Researcher: The target is the Cgi121 subunit of the tRNA threonylcarbamoyladenosine modification (KEOPS) complex, from Methanococcaceae.

Target sequence: MIIKGIRDAKVPDEIFKMGLEFQIINADLIATKTHILHSIYQAKTKNNISKNIWMEILLRASGQKQISNAIKVLGARKGNICVVCGDEKTFEQIKDIVKGLVDDSVLELNDEKEKKIREVFEINLHGKLIERVCEKIALIEVQ

Starting minibinder: WTLRDAMWLYYVRMIEDAGLVEEKMEMLAAASDAEVRALKRELKKDPEFREDLERYRRLLRANGGKDDDED

Predicted starting complex, target first:
């Protein structure tokens, strides 16, 4: 499973029609690569709520119970994105389509991202933000 | 919430190296239930992990959940 950041991407609707196996996530709301690793873990080990693994990853990463809300919260069509896919061949195809610059630093936290993540995930508790995000994701089935 | 969730969250808090966190996640995803129970016994030597387990049990009770892995 590959997790990569792309800076200043543009995601055309056509990419979703090419039979590629992937997910694209708004990197501005990602609390490091660990947030996505945890979401993949949840998607692989819990009962599926969504249709496929790629949608389940988005659903889990968003902390939402419904796919439509997950898309509204973490979906991305332009800007800094996270690409999740199964192999380097698929990633290279996505990279060539979305343009932008491969840059994993878009996945890292900064003060602006932390503020936005706390607002969206409704996290006000002290402590390590990535732990709080992952905790919220792990508890989704009881919310 | 599962025992694997508690272990994963402990690793997320205690480990700063993202590569090592990824290693622990892959290990937990692949581990059998017996291997996870063995890891639980090792991790319970750390008082911080014991507090993590109790905190997550309280969160589950407050939200109506159950701890499937507790004896």
């Amino acid at each position: 499973m590959i997790i990569k950041g792309i800076r200043d991407a543009k995601v055309p609707d056509e990419i979703f029609k090419m039979g590629l196996e992937f997910q694209i996530i708004n990197a501005d709301l990602i609390a490091t690569k660990t947030h996505i690793l945890h979401s993949i873990y949840q998607a692989k080990t819990k009962n599926n709520i969504s249709k496929n693994i790629w949608m389940e990853i988005l659903l889990r990463a968003s902390g939402q119970k419904q796919i439509s809300n997950a898309i509204k919260v973490l979906g991305a069509r332009k800007g800094n994105i996270c690409v999740v896919c199964g192999d380097e061949k698929t990633f290279e195809q996505i990279k060539d389509i979305v343009k932008g610059l491969v840059d994993d630093s878009v996945l890292e936290l900064n003060d602006e991202k932390e503020k936005k993540i706390r607002e969206v995930f409704e996290i006000n508790l002290h402590g390590k933000l990535i732990e709080r995000v992952c905790e919220k994701i792990a508890l989704i089935e009881v919310q | 919430w599962t025992l694997r969730d508690a272990m994963w969250l402990y690793y997320v808090r205690m480990i700063e190296d993202a590569g090592l966190v990824e290693e622990k996640m892959e290990m937990l995803a692949a581990a059998s239930d017996a291997e996870v129970r063995a890891l639980k016994r090792e991790l319970k030597k750390d008082p911080e992990f014991r507090e993590d387990l109790e905190r997550y049990r309280r969160l589950l009770r407050a939200n109506g959940g159950k701890d499937d892995d507790e004896d």

Modeller: Every structure and binding effect discussed here is computed, and none is measured.

Researcher: Does binding rise after R13->Y in the binder?

Modeller: No, it is predicted to fall. In the parent, here the starting design, R13 on helix 1 lies against the target's E131 and forms a salt bridge with it. Tyrosine has no positive charge to offer that glutamate, which probably accounts for the loss. The design cannot be placed reliably on the target, so its contacts are unknown.

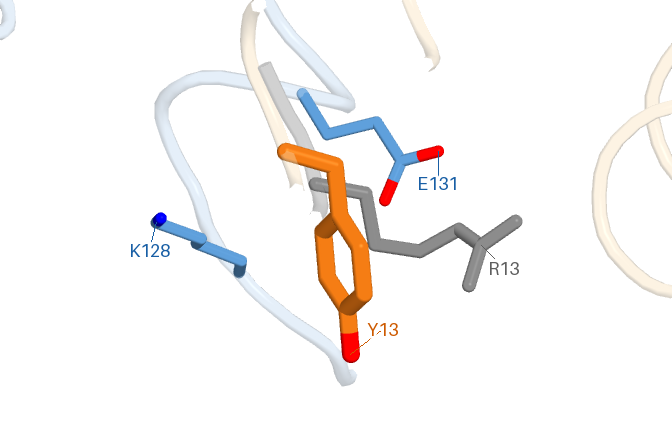
R13->Y near target residues K128 and E131, with the old side chain gray, the new one orange and the target's residues blue. The close-ups each come from a single predicted structure, whose polar contacts are dashed; the description keeps to bonds found in a majority of the models.

Researcher: How does binding shift, if at all, with D5->W?

Modeller: It shifts downward in the prediction. The binder's D5, also on helix 1, makes a salt bridge with the target's K46, hydrogen-bonds to Q42 and touches A138. With tryptophan, no dependable bound structure emerges. A bulky, neutral ring is presumably a poor substitute for a small acid beside a lysine, and the parent keeps D5.

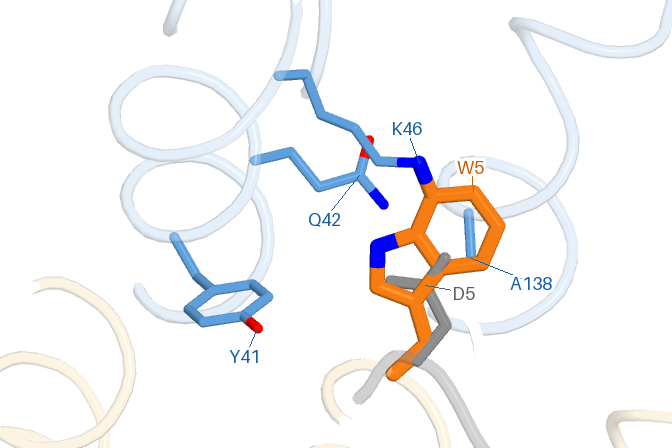
D5->W, shown with the target's Y41, Q42, K46 and A138.

Researcher: Should I expect M25->S to leave binding intact, or change it?

Modeller: Expect it to stay about intact. M25 on binder helix 2 rests against the target's L37, H38 and Y41, whereas serine only grazes L37 and Y41. The binder's W8 picks up contact with L37, which may compensate, or the methionine may contribute little in the first place. The parent is unchanged.

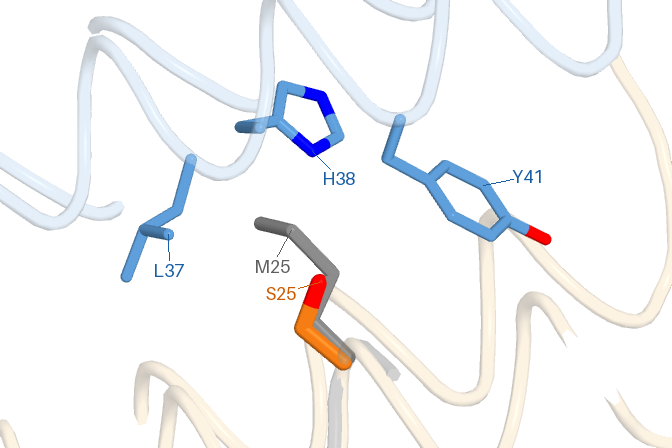
M25->S beside target residues L37, H38 and Y41.

Researcher: Is L9->F expected to enhance affinity or reduce it?

Modeller: It is expected to reduce it. L9 on binder helix 1 sits against the target's C134 and E135. The phenylalanine design has no trustworthy pose, so I can only infer that a wider, rigid ring fits this spot less well than leucine, although both are hydrophobic.

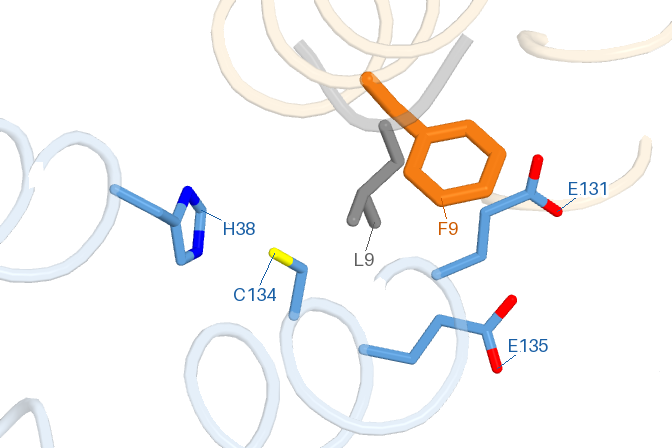
L9->F among the target's H38, E131, C134 and E135.

Researcher: Would the binder bind better or worse after R55->P?

Modeller: Worse, according to the prediction. R55 on binder helix 4 forms a salt bridge with the target's E135, though it also lies near the like-charged R132. Proline removes the charge and lacks the backbone NH that a helix relies on. Either could explain the loss, and the binding mode is too uncertain to separate them.

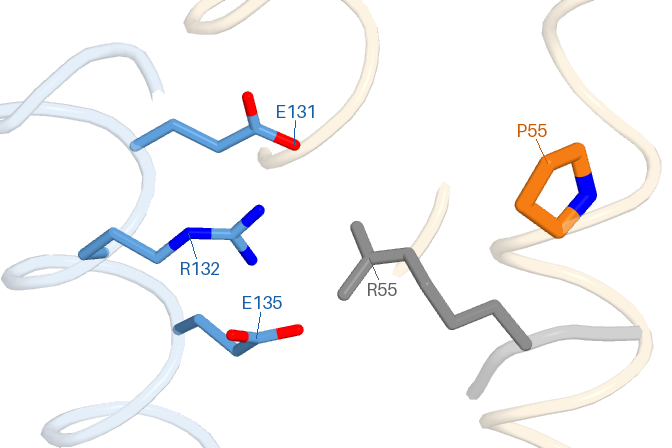
R55->P with target residues E131, R132 and E135.

Researcher: Does L9->R raise binding?

Modeller: No, predicted binding falls. Arginine might seem a match for the target's E135, but no well-defined complex appears to replace leucine's contacts with that residue and C134. Taken with the phenylalanine result, this suggests that the site prefers a nonpolar side chain of moderate size. L9 stays.

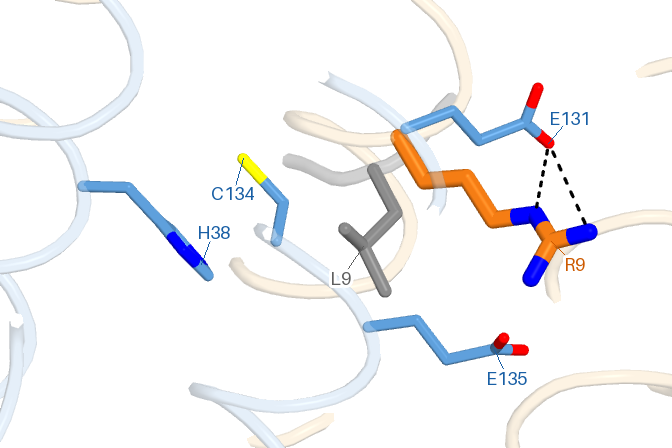
L9->R, drawn with the target's H38, E131, C134 and E135.

Researcher: Which way, if any, does binding move with W1->S?

Modeller: It is computed to move upward. W1, in the binder's opening loop, leans on the target's L139, while serine just brushes K46. Elsewhere, the binder's W8, M25 and Y56 gain contact with the target's L37, I40 and A138, respectively. Meanwhile, binder D5 loses the target's Q42 and A138, and M25 loses H38. Removing the large ring may let the binder settle more favorably, but these mixed changes give no clear cause. This design becomes the parent.

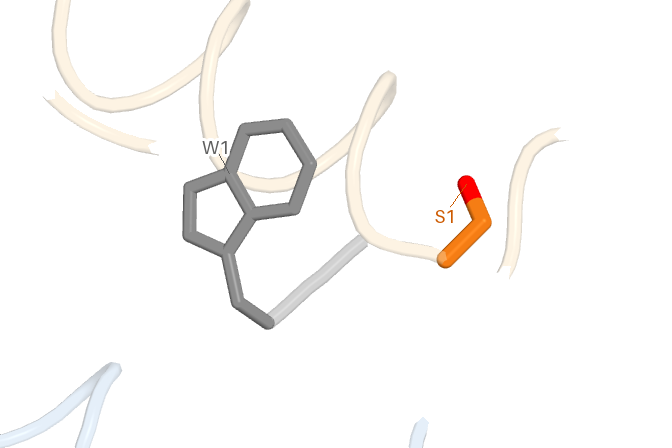
W1->S, with the old binder superimposed on the new pose.

Researcher: Should M25->F leave binding as it is, or change it?

Modeller: It is predicted to change it greatly, for the better. In this parent, M25 touches the target's I40 and Y41, whereas phenylalanine lies across L37, H38 and Y41. A broad, rigid ring probably covers that patch in a way that neither flexible methionine nor small serine can. The binder's D5 also recovers its hydrogen bond to the target's Q42, and binder W8 moves from L37 and H38 to Q42 and T45. F25 is carried forward with S1.

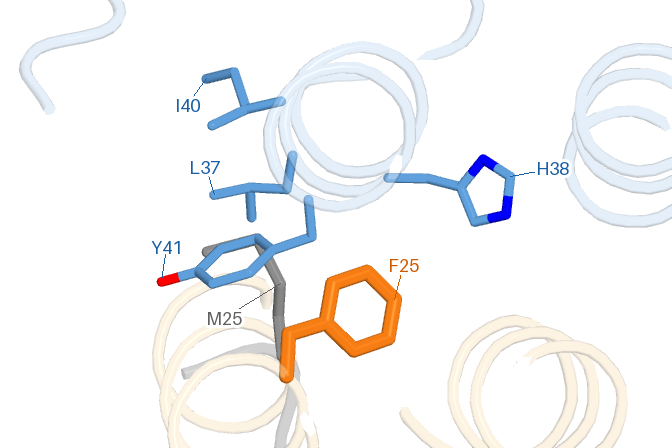
M25->F beside the target's L37, H38, I40 and Y41.

Researcher: Would I15->V be affinity-enhancing or affinity-reducing?

Modeller: It is expected to be neither. I15, in a binder loop, only skims the target's K128, and valine makes no lasting contact, so there seems little to lose by shortening it. The binder's W8 trades the target's Q42 and T45 for Y41, and D5 loses its bond to Q42, with no evident net effect. The parent keeps I15.

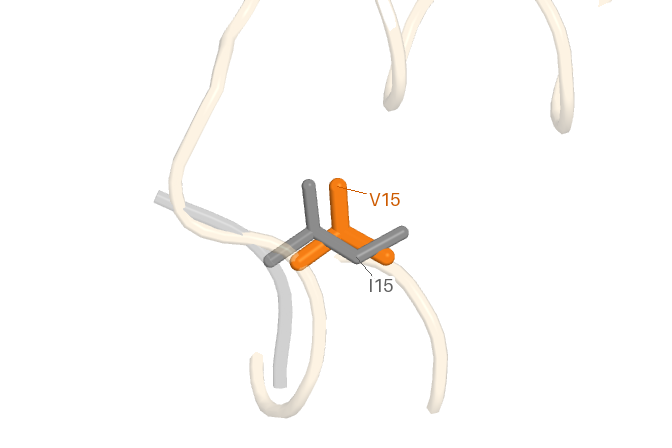
Close-up of I15->V in the binder.

Researcher: On this parent, would binding be better or worse after R13->Y?

Modeller: Worse, as modelled. Here R13 has its packing and salt bridge with the target's E131, plus a backbone hydrogen bond to K128. Tyrosine lies against E131 and E135 and hydrogen-bonds to E135, but that apparently cannot replace the charge pair. The binder's D5 and W8 also lose the target's Q42, and V12 loses I130. A loss on both parents suggests that the arginine's charge matters.

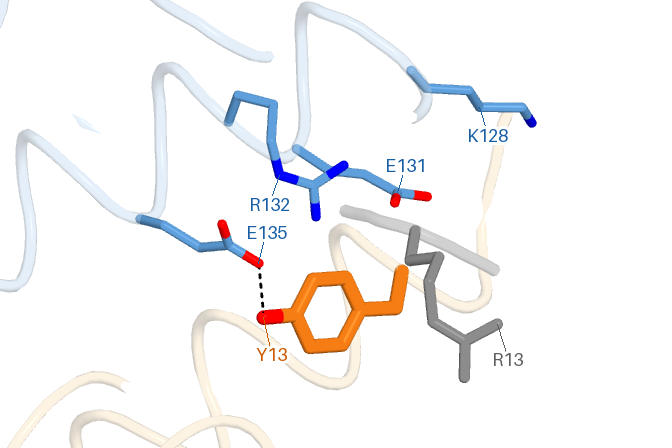
R13->Y with target residues K128, E131, R132 and E135.

Researcher: Does binding go up with V12->F?

Modeller: No, it is predicted to fall sharply. V12 on binder helix 1 nestles among the target's T34, I130, E131 and C134, with a backbone hydrogen bond to K128. The phenylalanine design finds no reliable position on the target. Valine probably fills this enclosed space already, so a ring would push the surfaces apart.

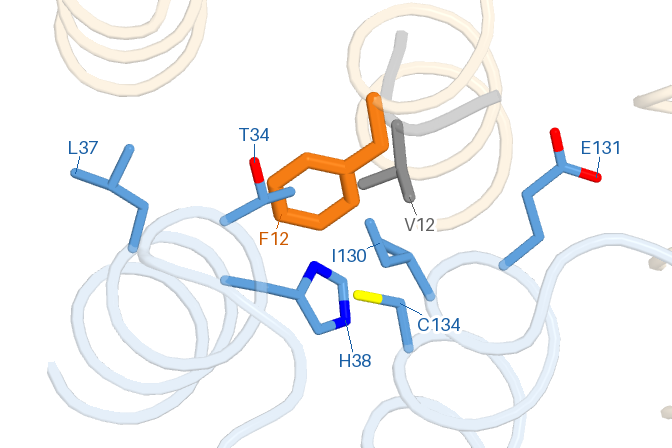
V12->F among the target's T34, L37, H38, I130, E131 and C134.

Researcher: Can you tell me how binding shifts, if at all, with V21->L?

Modeller: It shows no real shift in the prediction. V21 on binder helix 2 only just reaches the target's T34 and L37, and the longer leucine meets both more fully. However, binder V12 loses the target's I130, and R13 loses its backbone bond to K128. The gains and losses may cancel, and V21 stays.

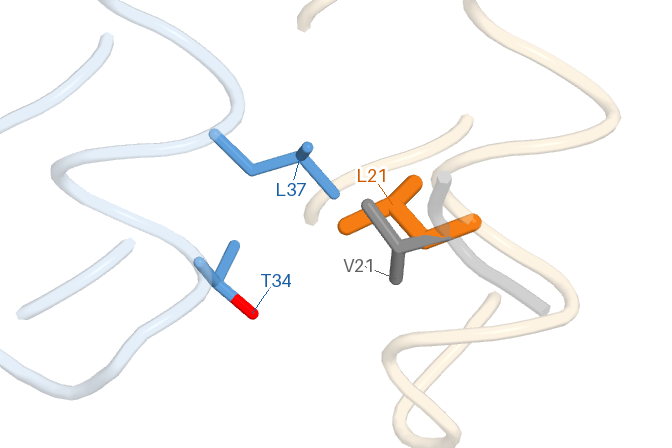
V21->L next to target residues T34 and L37.

Researcher: Should I expect N63->Y to preserve binding, or alter it?

Modeller: Expect it to be roughly preserved. N63 on binder helix 4 lightly touches the target's L139, V142 and Q143, and tyrosine makes fuller contact with them. Binder L59 also gains the target's L139, while W8 loses Q42. The contacts don't explain why the added packing brings no benefit. The replacement is not kept.

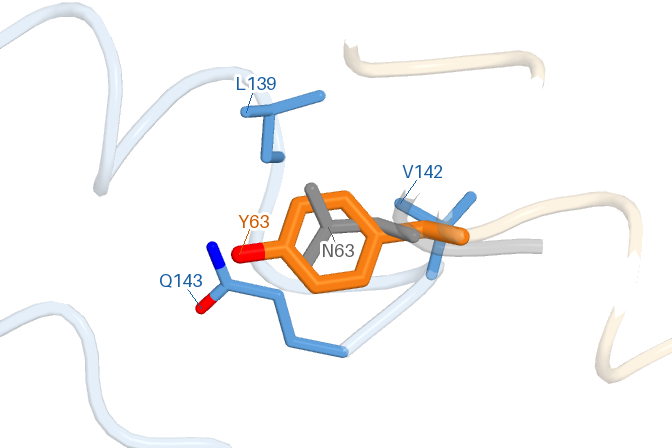
N63->Y alongside the target's L139, V142 and Q143.

Researcher: Is D52->V expected to strengthen affinity or weaken it?

Modeller: It is expected to strengthen it. D52 on binder helix 4 puts a negative charge near the target's E131. Valine hardly contacts that glutamate, so the gain more likely comes from relieving repulsion than from its own packing. Elsewhere, binder V21 gains the target's T34, W8 trades Q42 and T45 for Y41, D5 loses its bond to Q42, and R13 comes near the like-charged R132. V52 joins S1 and F25 in the parent.

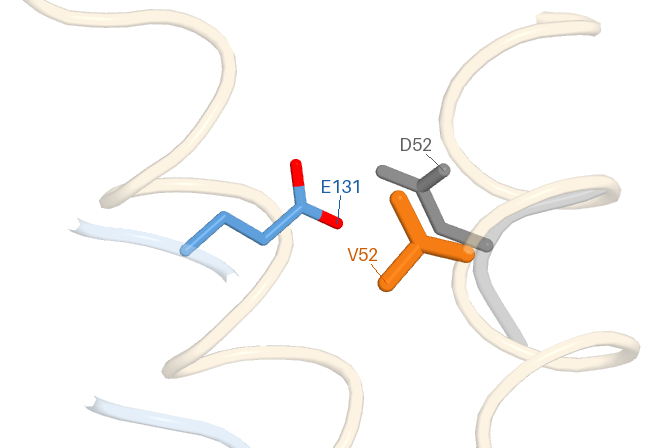
D52->V near the target's E131.

Researcher: Would the design bind better or worse with M7->R?

Modeller: Far worse, by the prediction. Neither methionine nor arginine at this helix 1 position contacts the target consistently, so direct contacts don't explain it. The binder's E16 loses its salt bridge with the target's K128 and F25 loses H38, although binder E22 gains a salt bridge with K33. Methionine may support the binder's own fold in a way that a charged side chain cannot. M7 stays.

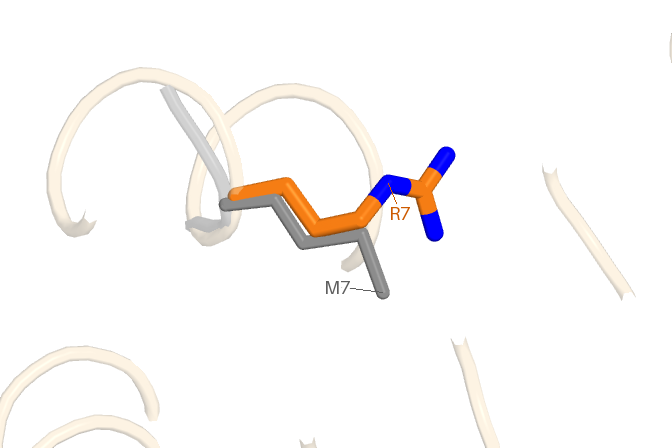
Close-up of M7->R in the binder.

Researcher: Does binding increase after A29->P?

Modeller: No, computed binding drops steeply. A29 on binder helix 2 rests against the target's Y41, and so does proline, but the binder shifts position. Its V12 and R13 lose their backbone hydrogen bonds to the target's K128, and its A18 loses K33. Proline probably distorts the helix, with effects that spread across the interface. The parent keeps A29.

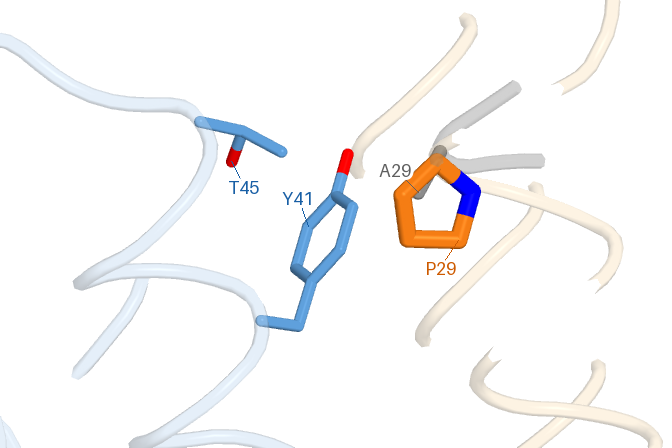
A29->P with target residues Y41 and T45.

Researcher: Which design ranks best overall?

Modeller: The one carrying W1->S + M25->F + D52->V, which is predicted to bind far better than the start and has a confidently modelled interface.

Its sequence: STLRDAMWLYYVRMIEDAGLVEEKFEMLAAASDAEVRALKRELKKDPEFREVLERYRRLLRANGGKDDDED

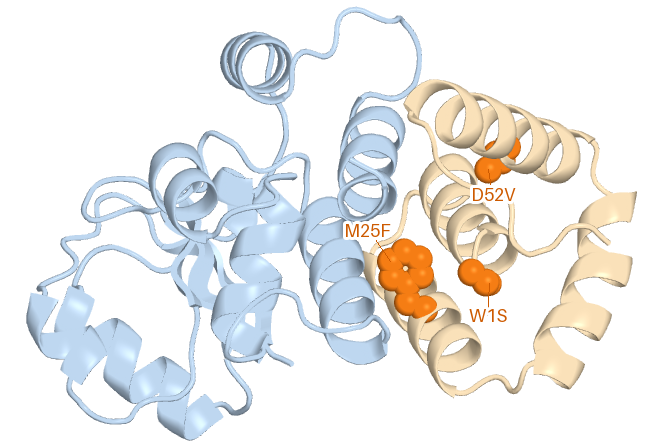
The whole final complex, with the target pale blue, the binder pale orange and the side chains that differ from the start as orange spheres.

Researcher: What does this target want from a binder?

Modeller: The predictions favor nonpolar side chains sized to each site. On binder helix 1, that means a small valine at 12 among the target's T34, I130, E131 and C134, and a leucine at 9 against C134 and E135. On helix 2, it means an aromatic ring at 25 across the target's L37, H38 and Y41.

Around these, they favor complementary charge: an acid at binder position 5 for the target's K46, arginine at 13 for E131, and a neutral residue in place of an acid at 52, near that same glutamate. Binder R55 pairs with the target's E135, though the proline replacement does not isolate the value of its charge. At position 1, small serine is preferred to tryptophan.

They argue against aromatic rings at binder positions 5, 9, 12 and 13, arginine at 7 or 9, and proline in the helices at 29 or 55. Extra contact alone is not enough, since the larger side chains at 21 and 63 touch more of the target and leave predicted binding about the same.